The target is an FMN-binding domain-containing protein.

Target sequence: MKKMLFILTFLINVLSFSALKNGIYSVEKKYDGNWSSFVKLTIKDGKIIGAQYDRRNQNGELFSMSQSSFRDVSLEISRNLVNTQNVNSVTGKDAKALSEFKELSNFLINKANNGEVGEFKM

The binder is a two-helix minibinder.

Starting design: QEEESEEAKQLLEQIEFYQEQYQVVKQFMQGDGQDNEEDQKIDKKELEDLQERIVFLIALLKKLQ

Here is the predicted structure of the unmutated complex.
Amino acid sequence: MKKMLFILTFLINVLSFSALKNGIYSVEKKYDGNWSSFVKLTIKDGKIIGAQYDRRNQNGELFSMSQSSFRDVSLEISRNLVNTQNVNSVTGKDAKALSEFKELSNFLINKANNGEVGEFKM
Amino acid sequence: QEEESEEAKQLLEQIEFYQEQYQVVKQFMQGDGQDNEEDQKIDKKELEDLQERIVFLIALLKKLQ
């Protein structure tokens, strides 16, 4: 009985180490040419309450402001994450954009699990 | 007549989503917020970026009408 209680208590504590620190997280990664892709996540009380995905050039101009098809993809994926709360369950019609979004978002979730709020570069 | 186009519906959904994100960030900053000045600057910049995106989308919607 005591060994079973200890094992259960240990498992509960291990799961607690996965608590996401509240904060706004961002990451950018070079995409192609003068563009970089970025994701921003707002995390509060263990939930992703905000998400943005886009690309920007060296002048800070957003790809979604000049490319309507990408704007739709960016919204679809971001909304899907907030609704599902699970990066790996997110769906979208642009497979390459979806794969990139998942890579960047998982990077930020890992940072949040480690309590590292901030802006990052991959 | 004055019927919503599919594009106008998509823009309205985009505007609504980012307005919700704006409120989320604003409430986060008013509540738990960041505890250091550098992270507070990041939060404030996020609000400004959201506002600019919303204004841009509203302008696009007005051009359709």
């Amino acid at each position: 009985m005591k060994k079973m209680l200890f094992i259960l208590t240990f498992l509960i504590n291990v799961l607690s180490f996965s608590a996401l620190k509240n904060g706004i997280y961002s990451v950018e990664k070079k995409y192609d040419g003068n563009w970089s892709s970025f994701v921003k996540l707002t995390i509060k009380d263990g939930k992703i309450i905000g998400a943005q995905y886009d690309r920007r050039n060296q002048n800070g101009e957003l790809f979604s402001m000049s490319q309507s098809s990408f704007r739709d993809v960016s919204l679809e994926i971001s909304r899907n994450l907030v609704n599902t709360q699970n990066v790996n369950s997110v769906t979208g019609k642009d497979a390459k954009a979806l794969s990139e979004f998942k890579e960047l978002s998982n990077f930020l979730i890992n940072k949040a699990n480690n309590g590292e709020v901030g802006e990052f570069k991959m | 007549q004055e019927e919503e186009s599919e594009e106008a519906k998509q823009l309205l959904e985009q505007i609504e989503f980012y307005q919700e994100q704006y409120q989320v960030v604003k409430q986060f900053m008013q509540g738990d917020g960041q505890d250091n000045e550098e992270d507070q600057k990041i939060d404030k910049k996020e609000l400004e970026d959201l506002q600019e995106r919303i204004v841009f989308l509203i302008a696009l919607l007005k051009k359709l009408q």

Every structure and every effect on binding described here is computed, a reasonable guess from a structure prediction model and not a laboratory measurement.

## Trial 1: E13Q/E46R

The first trial joins two swaps, E13Q on the binder's first helix and E46R on its second. Together they are predicted to bind worse than the starting design, which therefore remains the baseline.

In the baseline, binder Glu13 forms a salt bridge with target Arg79. Binder Glu46 does more: it lies against target Ile24 and Lys40, pairs its negative charge with Lys40, and hydrogen-bonds to target Gln52. Gln13 has no charge to offer Arg79, and Arg46 brings a positive charge to a place where the target already has one. That loss of charge matching may explain the result, but the variant's pose is not predicted reliably, so its new contacts cannot be read, and the two swaps cannot be separated.

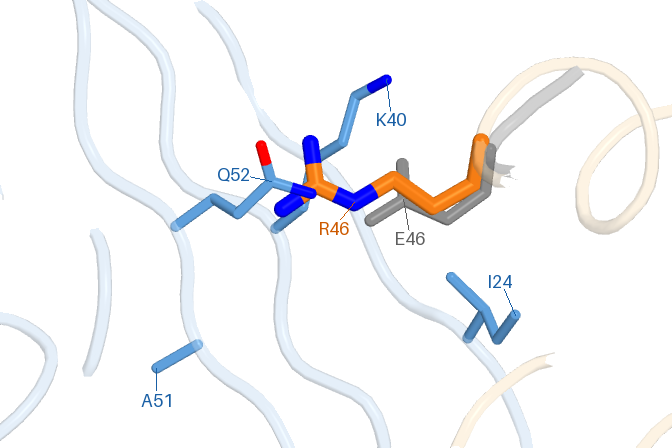
Close-up of E46R, with the variant laid onto the earlier design's pose: the old side chain is gray, the new one orange, and target residues Ile24, Lys40, Ala51 and Gln52 are blue. Here and below, any dashes link polar atoms that lie close in one sampled model; the text goes by what most predictions agree on, which may be fewer bonds.

## Trial 2: Q27E/F28M

Next come two neighboring swaps near the end of the first helix, Q27E and F28M. The pair is predicted to boost binding by a large margin, and both swaps enter the baseline.

Binder Gln27 has no steady contact with the target, whereas Glu27 forms a salt bridge with target Lys44. Beside it, Phe28 rests on target Asn22, Gly23, Ile24 and Lys44; Met28 keeps only Gly23 and Lys44. Elsewhere, binder Phe17 gains target Val82, Val24 gains Lys44 and Glu52 gains Met65, while Asp43 loses Ile24. A likely reason for the gain is the new charge pair at Lys44, perhaps helped by a slimmer, flexible side chain at position 28, but the trial does not show how much each swap contributes.

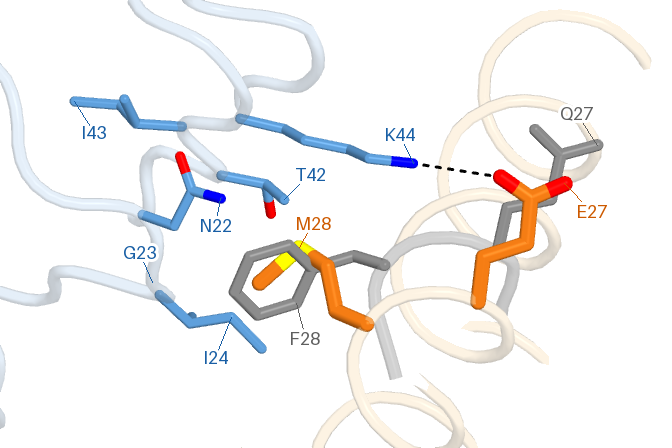
Close-up of F28M and Q27E, with target residues Asn22, Gly23, Ile24, Thr42, Ile43 and Lys44.

## Trial 3: E13Q/M28R

This trial tests E13Q again, now alongside M28R. The combination is predicted to be strongly deleterious, so neither swap is kept.

Gln13 makes no steady contact in place of the salt bridge between Glu13 and target Arg79. At position 28, Met lies on target Gly23 and Lys44, while Arg has only slight contact with target Lys44, Asp45 and Ile49. The whole binder also shifts: Phe17 loses target Ser78, Gln21 loses Gly50 and Val24 loses Lys44. Glu7 picks up a salt bridge with target Arg71, and Ile42 reaches Asn22 and Gly23, but these gains evidently do not compensate. Placing a positive Arg near the positive Lys44 is a plausible cause of the shift, though the lost charge at position 13 may contribute too.

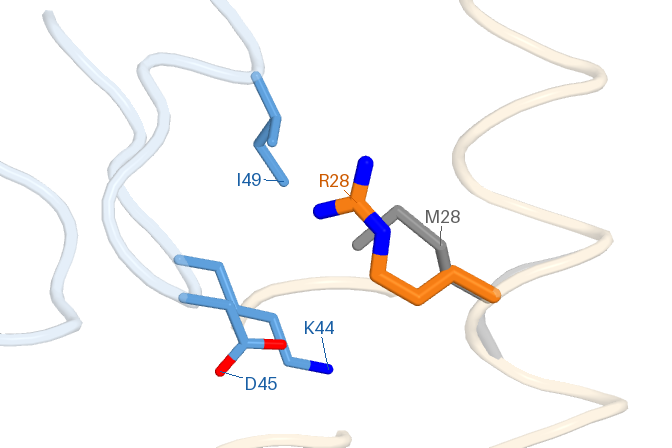
Close-up of M28R, with the old binder laid onto the new pose and target residues Lys44, Asp45 and Ile49.

## Trial 4: E13R/E46H

Positions 13 and 46 change together once more, this time as E13R and E46H. The double swap is predicted to bind worse, and the baseline stays as it was.

Arg13 sets a positive charge close to target Arg79, where Glu13 had an opposite one. His46 still touches target Ile24 and Lys40, but it gives up both the salt bridge with Lys40 and the hydrogen bond to target Gln52 that Glu46 makes. Some contacts appear elsewhere, including binder Tyr18 on Gln52 and a hydrogen bond from Arg53 to target Ser64. The simplest inference is that losing negative charge opposite two basic target residues costs more than those contacts return.

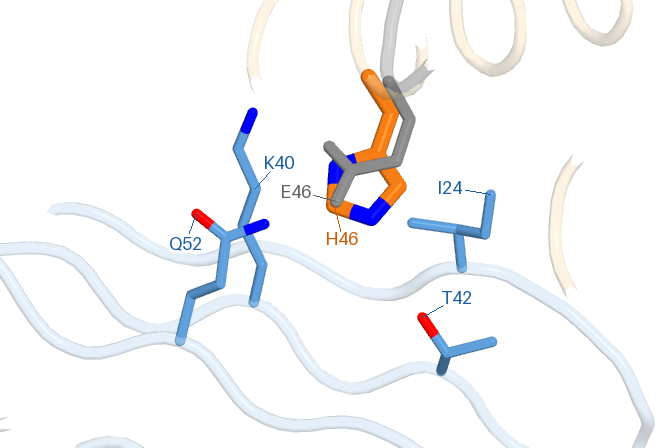
Close-up of E46H, with target residues Ile24, Lys40, Thr42 and Gln52.

## Trial 5: Q21L/V24M

Here the swaps are Q21L and V24M, one helical turn apart in the middle of the first helix. A large predicted loss follows, and both are dropped.

In the baseline, Gln21 sits against target Gly50, and Val24 against target Lys44 and Ile49. Leu21 instead touches target Val82, and Met24 has no steady contact at all. The binder moves in the process: Glu13 loses its salt bridge with target Arg79, and Phe17 loses Leu75 and Ser78. New contacts to target Asn22 and Gly23, made by binder Asp39 and Ile42, do not make up for this. Perhaps the larger Met is too bulky for the space that Val24 fills, but the trial cannot say which swap moves the binder.

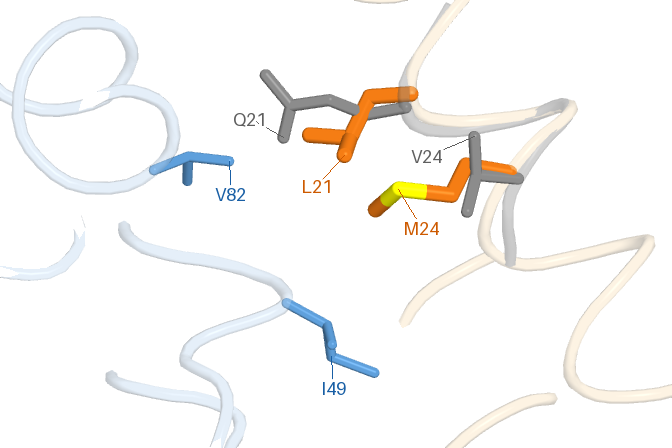
Close-up of Q21L and V24M, with the old binder laid onto the new pose and target residues Ile49 and Val82.

## Trial 6: E27D/F56Y

E27D shortens an acid on the first helix, and F56Y adds a hydroxyl to an aromatic ring on the second. As a pair they are predicted to diminish binding, so Glu27 and Phe56 stay.

Glu27 forms a salt bridge with target Lys44; Asp27, with the same charge on a shorter side chain, has only a glancing contact there. Phe56 lies on target Met65 and Arg71. Tyr56 keeps Met65 and adds a hydrogen bond to its backbone, but loses Arg71. Binder Val24 also loses Lys44. The weakened charge pair at Lys44 may be the main cost, although the change at position 56 cannot be ruled out.

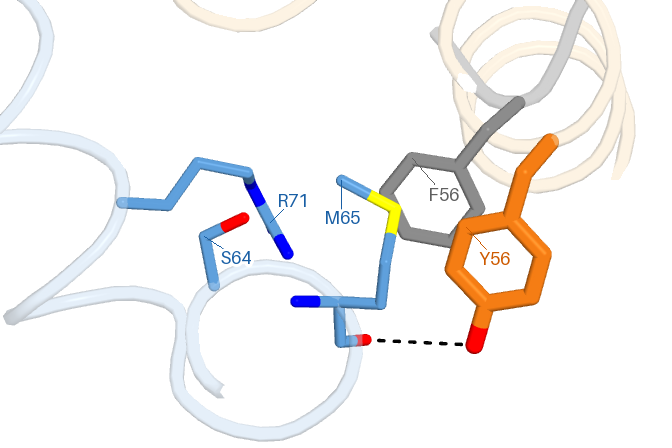
Close-up of F56Y, with target residues Ser64, Met65 and Arg71.

## Trial 7: R53Y

A single swap, R53Y, changes the middle of the second helix. It is predicted to bind better, and Tyr53 joins the baseline.

Arg53 hydrogen-bonds to target Gln52, lies against it, and forms a salt bridge with target Asp54. Tyr53 gives up all of that for a different patch: it covers target Leu62, Ser64 and Met65 and hydrogen-bonds to Ser64. Nearby, binder Tyr18 takes up contact with Gln52, while Glu46 loses its hydrogen bond to that residue. Because this swap stands alone, the gain belongs to it. An aromatic ring probably suits the greasy side chains of Leu62 and Met65 better than a charged Arg does.

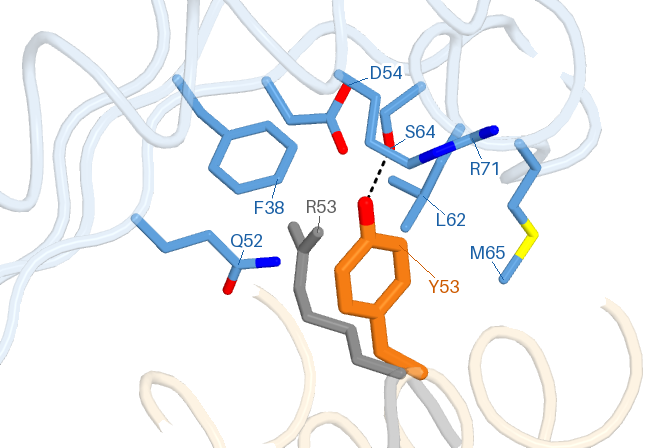
Close-up of R53Y, with target residues Phe38, Gln52, Asp54, Leu62, Ser64, Met65 and Arg71.

## Trial 8: D49K

D49K reverses a charge on the second helix. Its predicted effect is neutral, and the baseline keeps Asp49.

Asp49 forms a salt bridge with target Lys40, whereas Lys49 puts a like charge near it. Two lighter contacts vanish as well, binder Ile42 on target Glu119 and Asp43 on Ile24. On contacts alone a loss would be expected, so they do not explain the result; this salt bridge may simply add little.

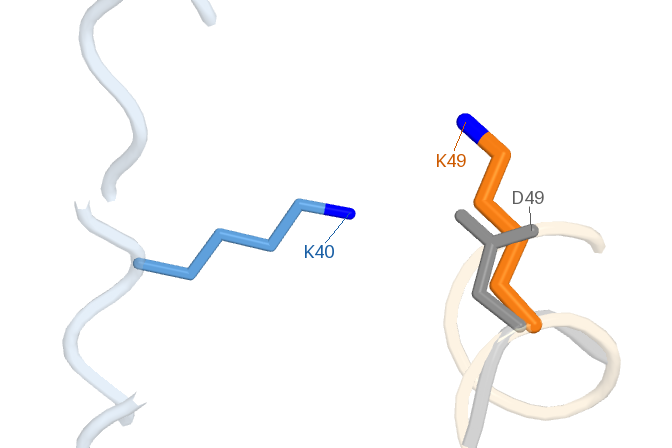
Close-up of D49K, with target residue Lys40.

## Trial 9: I58K

The next swap, I58K, lies further along the second helix. It is predicted to make almost no difference, and Ile58 is retained.

Neither Ile58 nor Lys58 has a steady contact with the target, and no other contact changes. A position this far from the interface would be expected to have little direct say in binding.

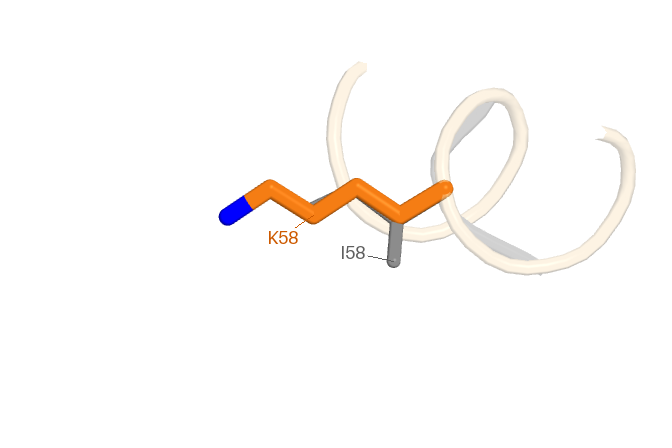
Close-up of I58K, where no target residue is close enough to be drawn.

## Trial 10: Y18F

Y18F removes a single hydroxyl from the first helix. Binding is predicted to be about the same, so Tyr18 stays in the baseline.

Both Tyr18 and Phe18 rest against target Gln52. The only other change is that binder Tyr53 loses its packing against target Ser64. It seems to be the ring that makes the contact here, with the hydroxyl adding little.

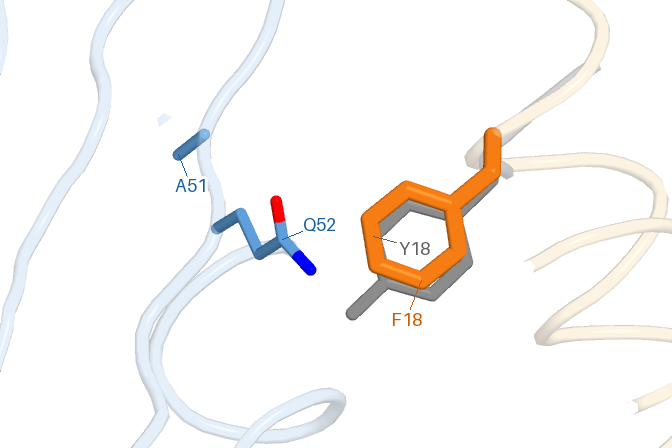
Close-up of Y18F, with target residues Ala51 and Gln52.

## Trial 11: Q10N

Near the start of the first helix, Q10N shortens a polar side chain. The swap is predicted to be neutral, and it is not carried forward.

Gln10 only grazes target Asp72, and so does Asn10. Both are uncharged, so neither can form a salt bridge with that acid, which fits the lack of change.

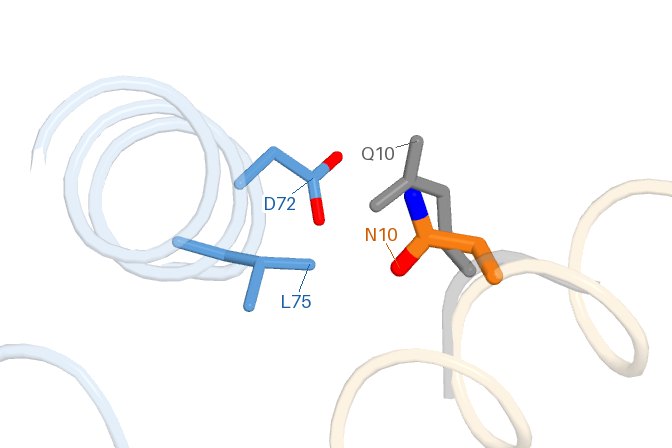
Close-up of Q10N, with target residues Asp72 and Leu75.

## Trial 12: L11Y

One residue along, L11Y replaces a greasy side chain with a larger aromatic one. The model expects weaker binding, and Leu11 remains.

Leu11 and Tyr11 both have only marginal contact with target Arg71. The differences lie elsewhere: binder Tyr18 loses target Gln52, Gln21 loses Ala51 and Tyr53 loses Ser64. The bulkier ring may disturb how the helices sit, but the contacts at position 11 itself do not explain the loss.

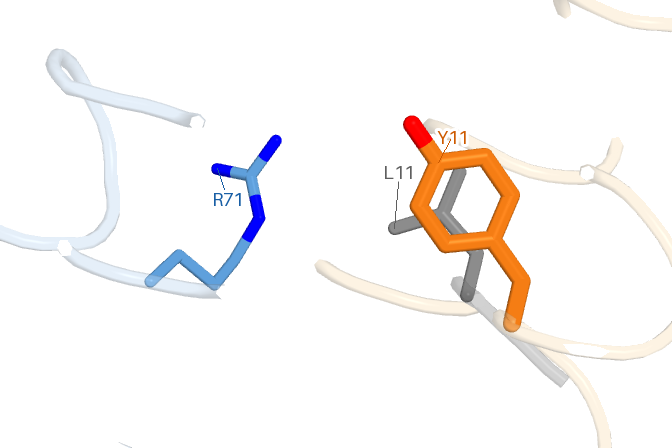
Close-up of L11Y, with target residue Arg71.

## Trial 13: F17I/I42V

F17I and I42V each trim a hydrophobic side chain, one on each helix. Together they are predicted to bind far worse, and both are set aside.

Phe17 spans target Leu75, Ser78, Arg79 and Val82; Ile17 keeps only Arg79. On the second helix, Ile42 touches target Glu119, while Val42 has no steady contact. Tyr18 moves from Gln52 to Leu75, and Gln21 gains a hydrogen bond to target Thr42 but loses Ala51. The smaller Ile probably cannot cover the surface that the Phe ring does, and that is the larger visible change, though I42V is not tested apart from it.

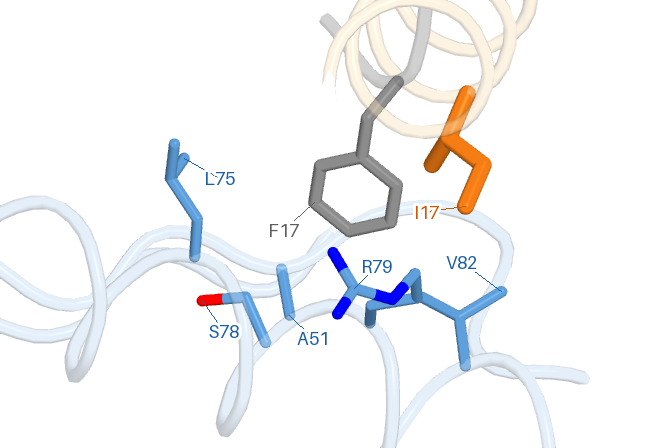
Close-up of F17I, with target residues Ala51, Leu75, Ser78, Arg79 and Val82.

## Trial 14: Q10K/D43Y

Position 10 returns as Q10K, paired with D43Y on the second helix. The two are predicted to be beneficial together, and both are added to the baseline.

Lys10 forms a salt bridge with target Asp72, which Gln10 only grazes. Tyr43 lies against target Ile24, as Asp43 did, but with an aromatic ring in place of a charged group. Binder Asp32 now contacts target Asn22 and hydrogen-bonds to it. There are losses too: Glu27 no longer shows its salt bridge with Lys44, Gln21 loses Ala51 and Ile42 loses Glu119. The new charge pair and the better match between a ring and greasy Ile24 are both reasonable explanations, and the trial does not divide the credit.

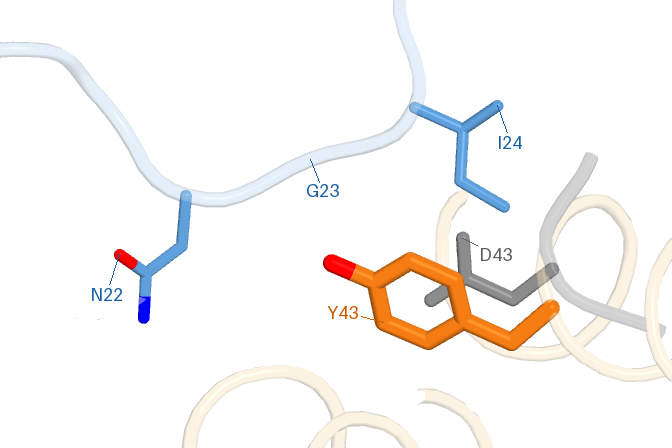
Close-up of D43Y, with target residues Asn22, Gly23 and Ile24.

## Trial 15: D32E/E46L

D32E lengthens an acid at the end of the first helix, and E46L replaces an acid with a greasy side chain on the second. Binding is predicted to be worse, so Asp32 and Glu46 are kept.

Glu32 still hydrogen-bonds to target Asn22 but no longer packs against it. Leu46 stays on target Ile24, yet it cannot form the salt bridge that Glu46 makes with Lys40. Tyr18 also loses Gln52. The missing charge pair is a likely cost, with a possible share from position 32.

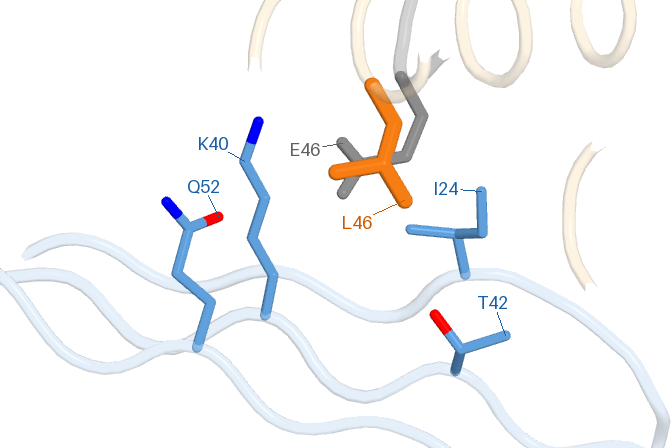
Close-up of E46L, with target residues Ile24, Lys40, Thr42 and Gln52.

## Trial 16: V24A

V24A trims a side chain in the middle of the first helix. The prediction shows no real change, and Val24 stays.

Val24 touches target Lys44 and Ile49; Ala24 keeps only Ile49. Binder Gln14 gains target Arg71 and a hydrogen bond to Asp72, and Gln21 gains Ala51, while Asp32 loses its packing on Asn22. These gains may offset the smaller side chain.

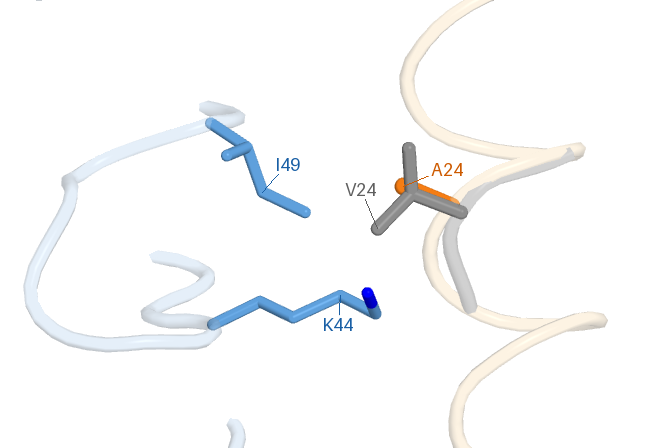
Close-up of V24A, with target residues Lys44 and Ile49.

## The final design

The best design overall is the baseline set in trial 14. It carries Q10K, Q27E, F28M, D43Y and R53Y, and is predicted to bind far better than the starting design.

Final design: QEEESEEAKKLLEQIEFYQEQYQVVKEMMQGDGQDNEEDQKIYKKELEDLQEYIVFLIALLKKLQ

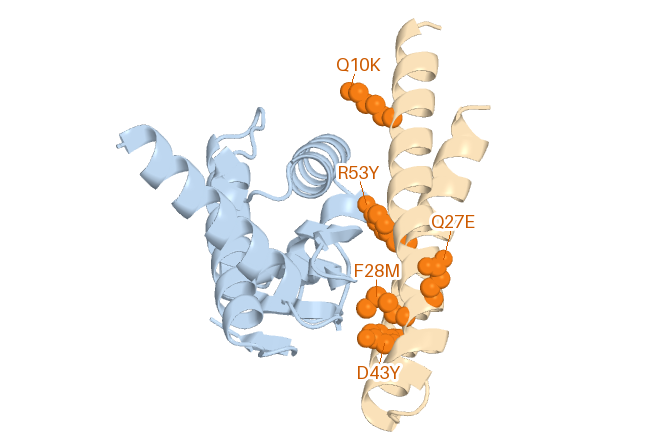
The whole final complex, with the target in pale blue, the binder in pale orange, and the side chains that differ from the start shown as orange spheres.

## What this target wants from a binder

The predictions favor a first helix with Phe17 at its center, covering target Leu75, Ser78, Arg79 and Val82. Ile there, tested together with I42V, goes with a large loss.

Around that center, charge should oppose the target's. An acid at 13 faces Arg79 and an acid at 46 faces Lys40; every replacement tried at either position is predicted to be worse, though always with a second swap present. Lys10 suits Asp72, but its gain is shared with D43Y. Not every charge pair matters equally, since reversing Asp49 is predicted to be neutral.

On the second helix, Tyr53 has the clearest support, because it was tested alone: an aromatic ring suits Leu62 and Met65, with Ser64 in hydrogen-bonding reach. Tyr43 against Ile24 looks favorable, with the credit shared.

Near Lys44, the predictions favor Met at 28 with Glu at 27, and speak against Arg at 28, though none of these was tested alone. At 24, a small side chain is enough: Ala matches Val, while Met, paired with Q21L, goes with a large loss. Tyr at 11 is best avoided. Positions 18 and 58 tolerate the single swaps tried, so they are reasonable places to change for other purposes.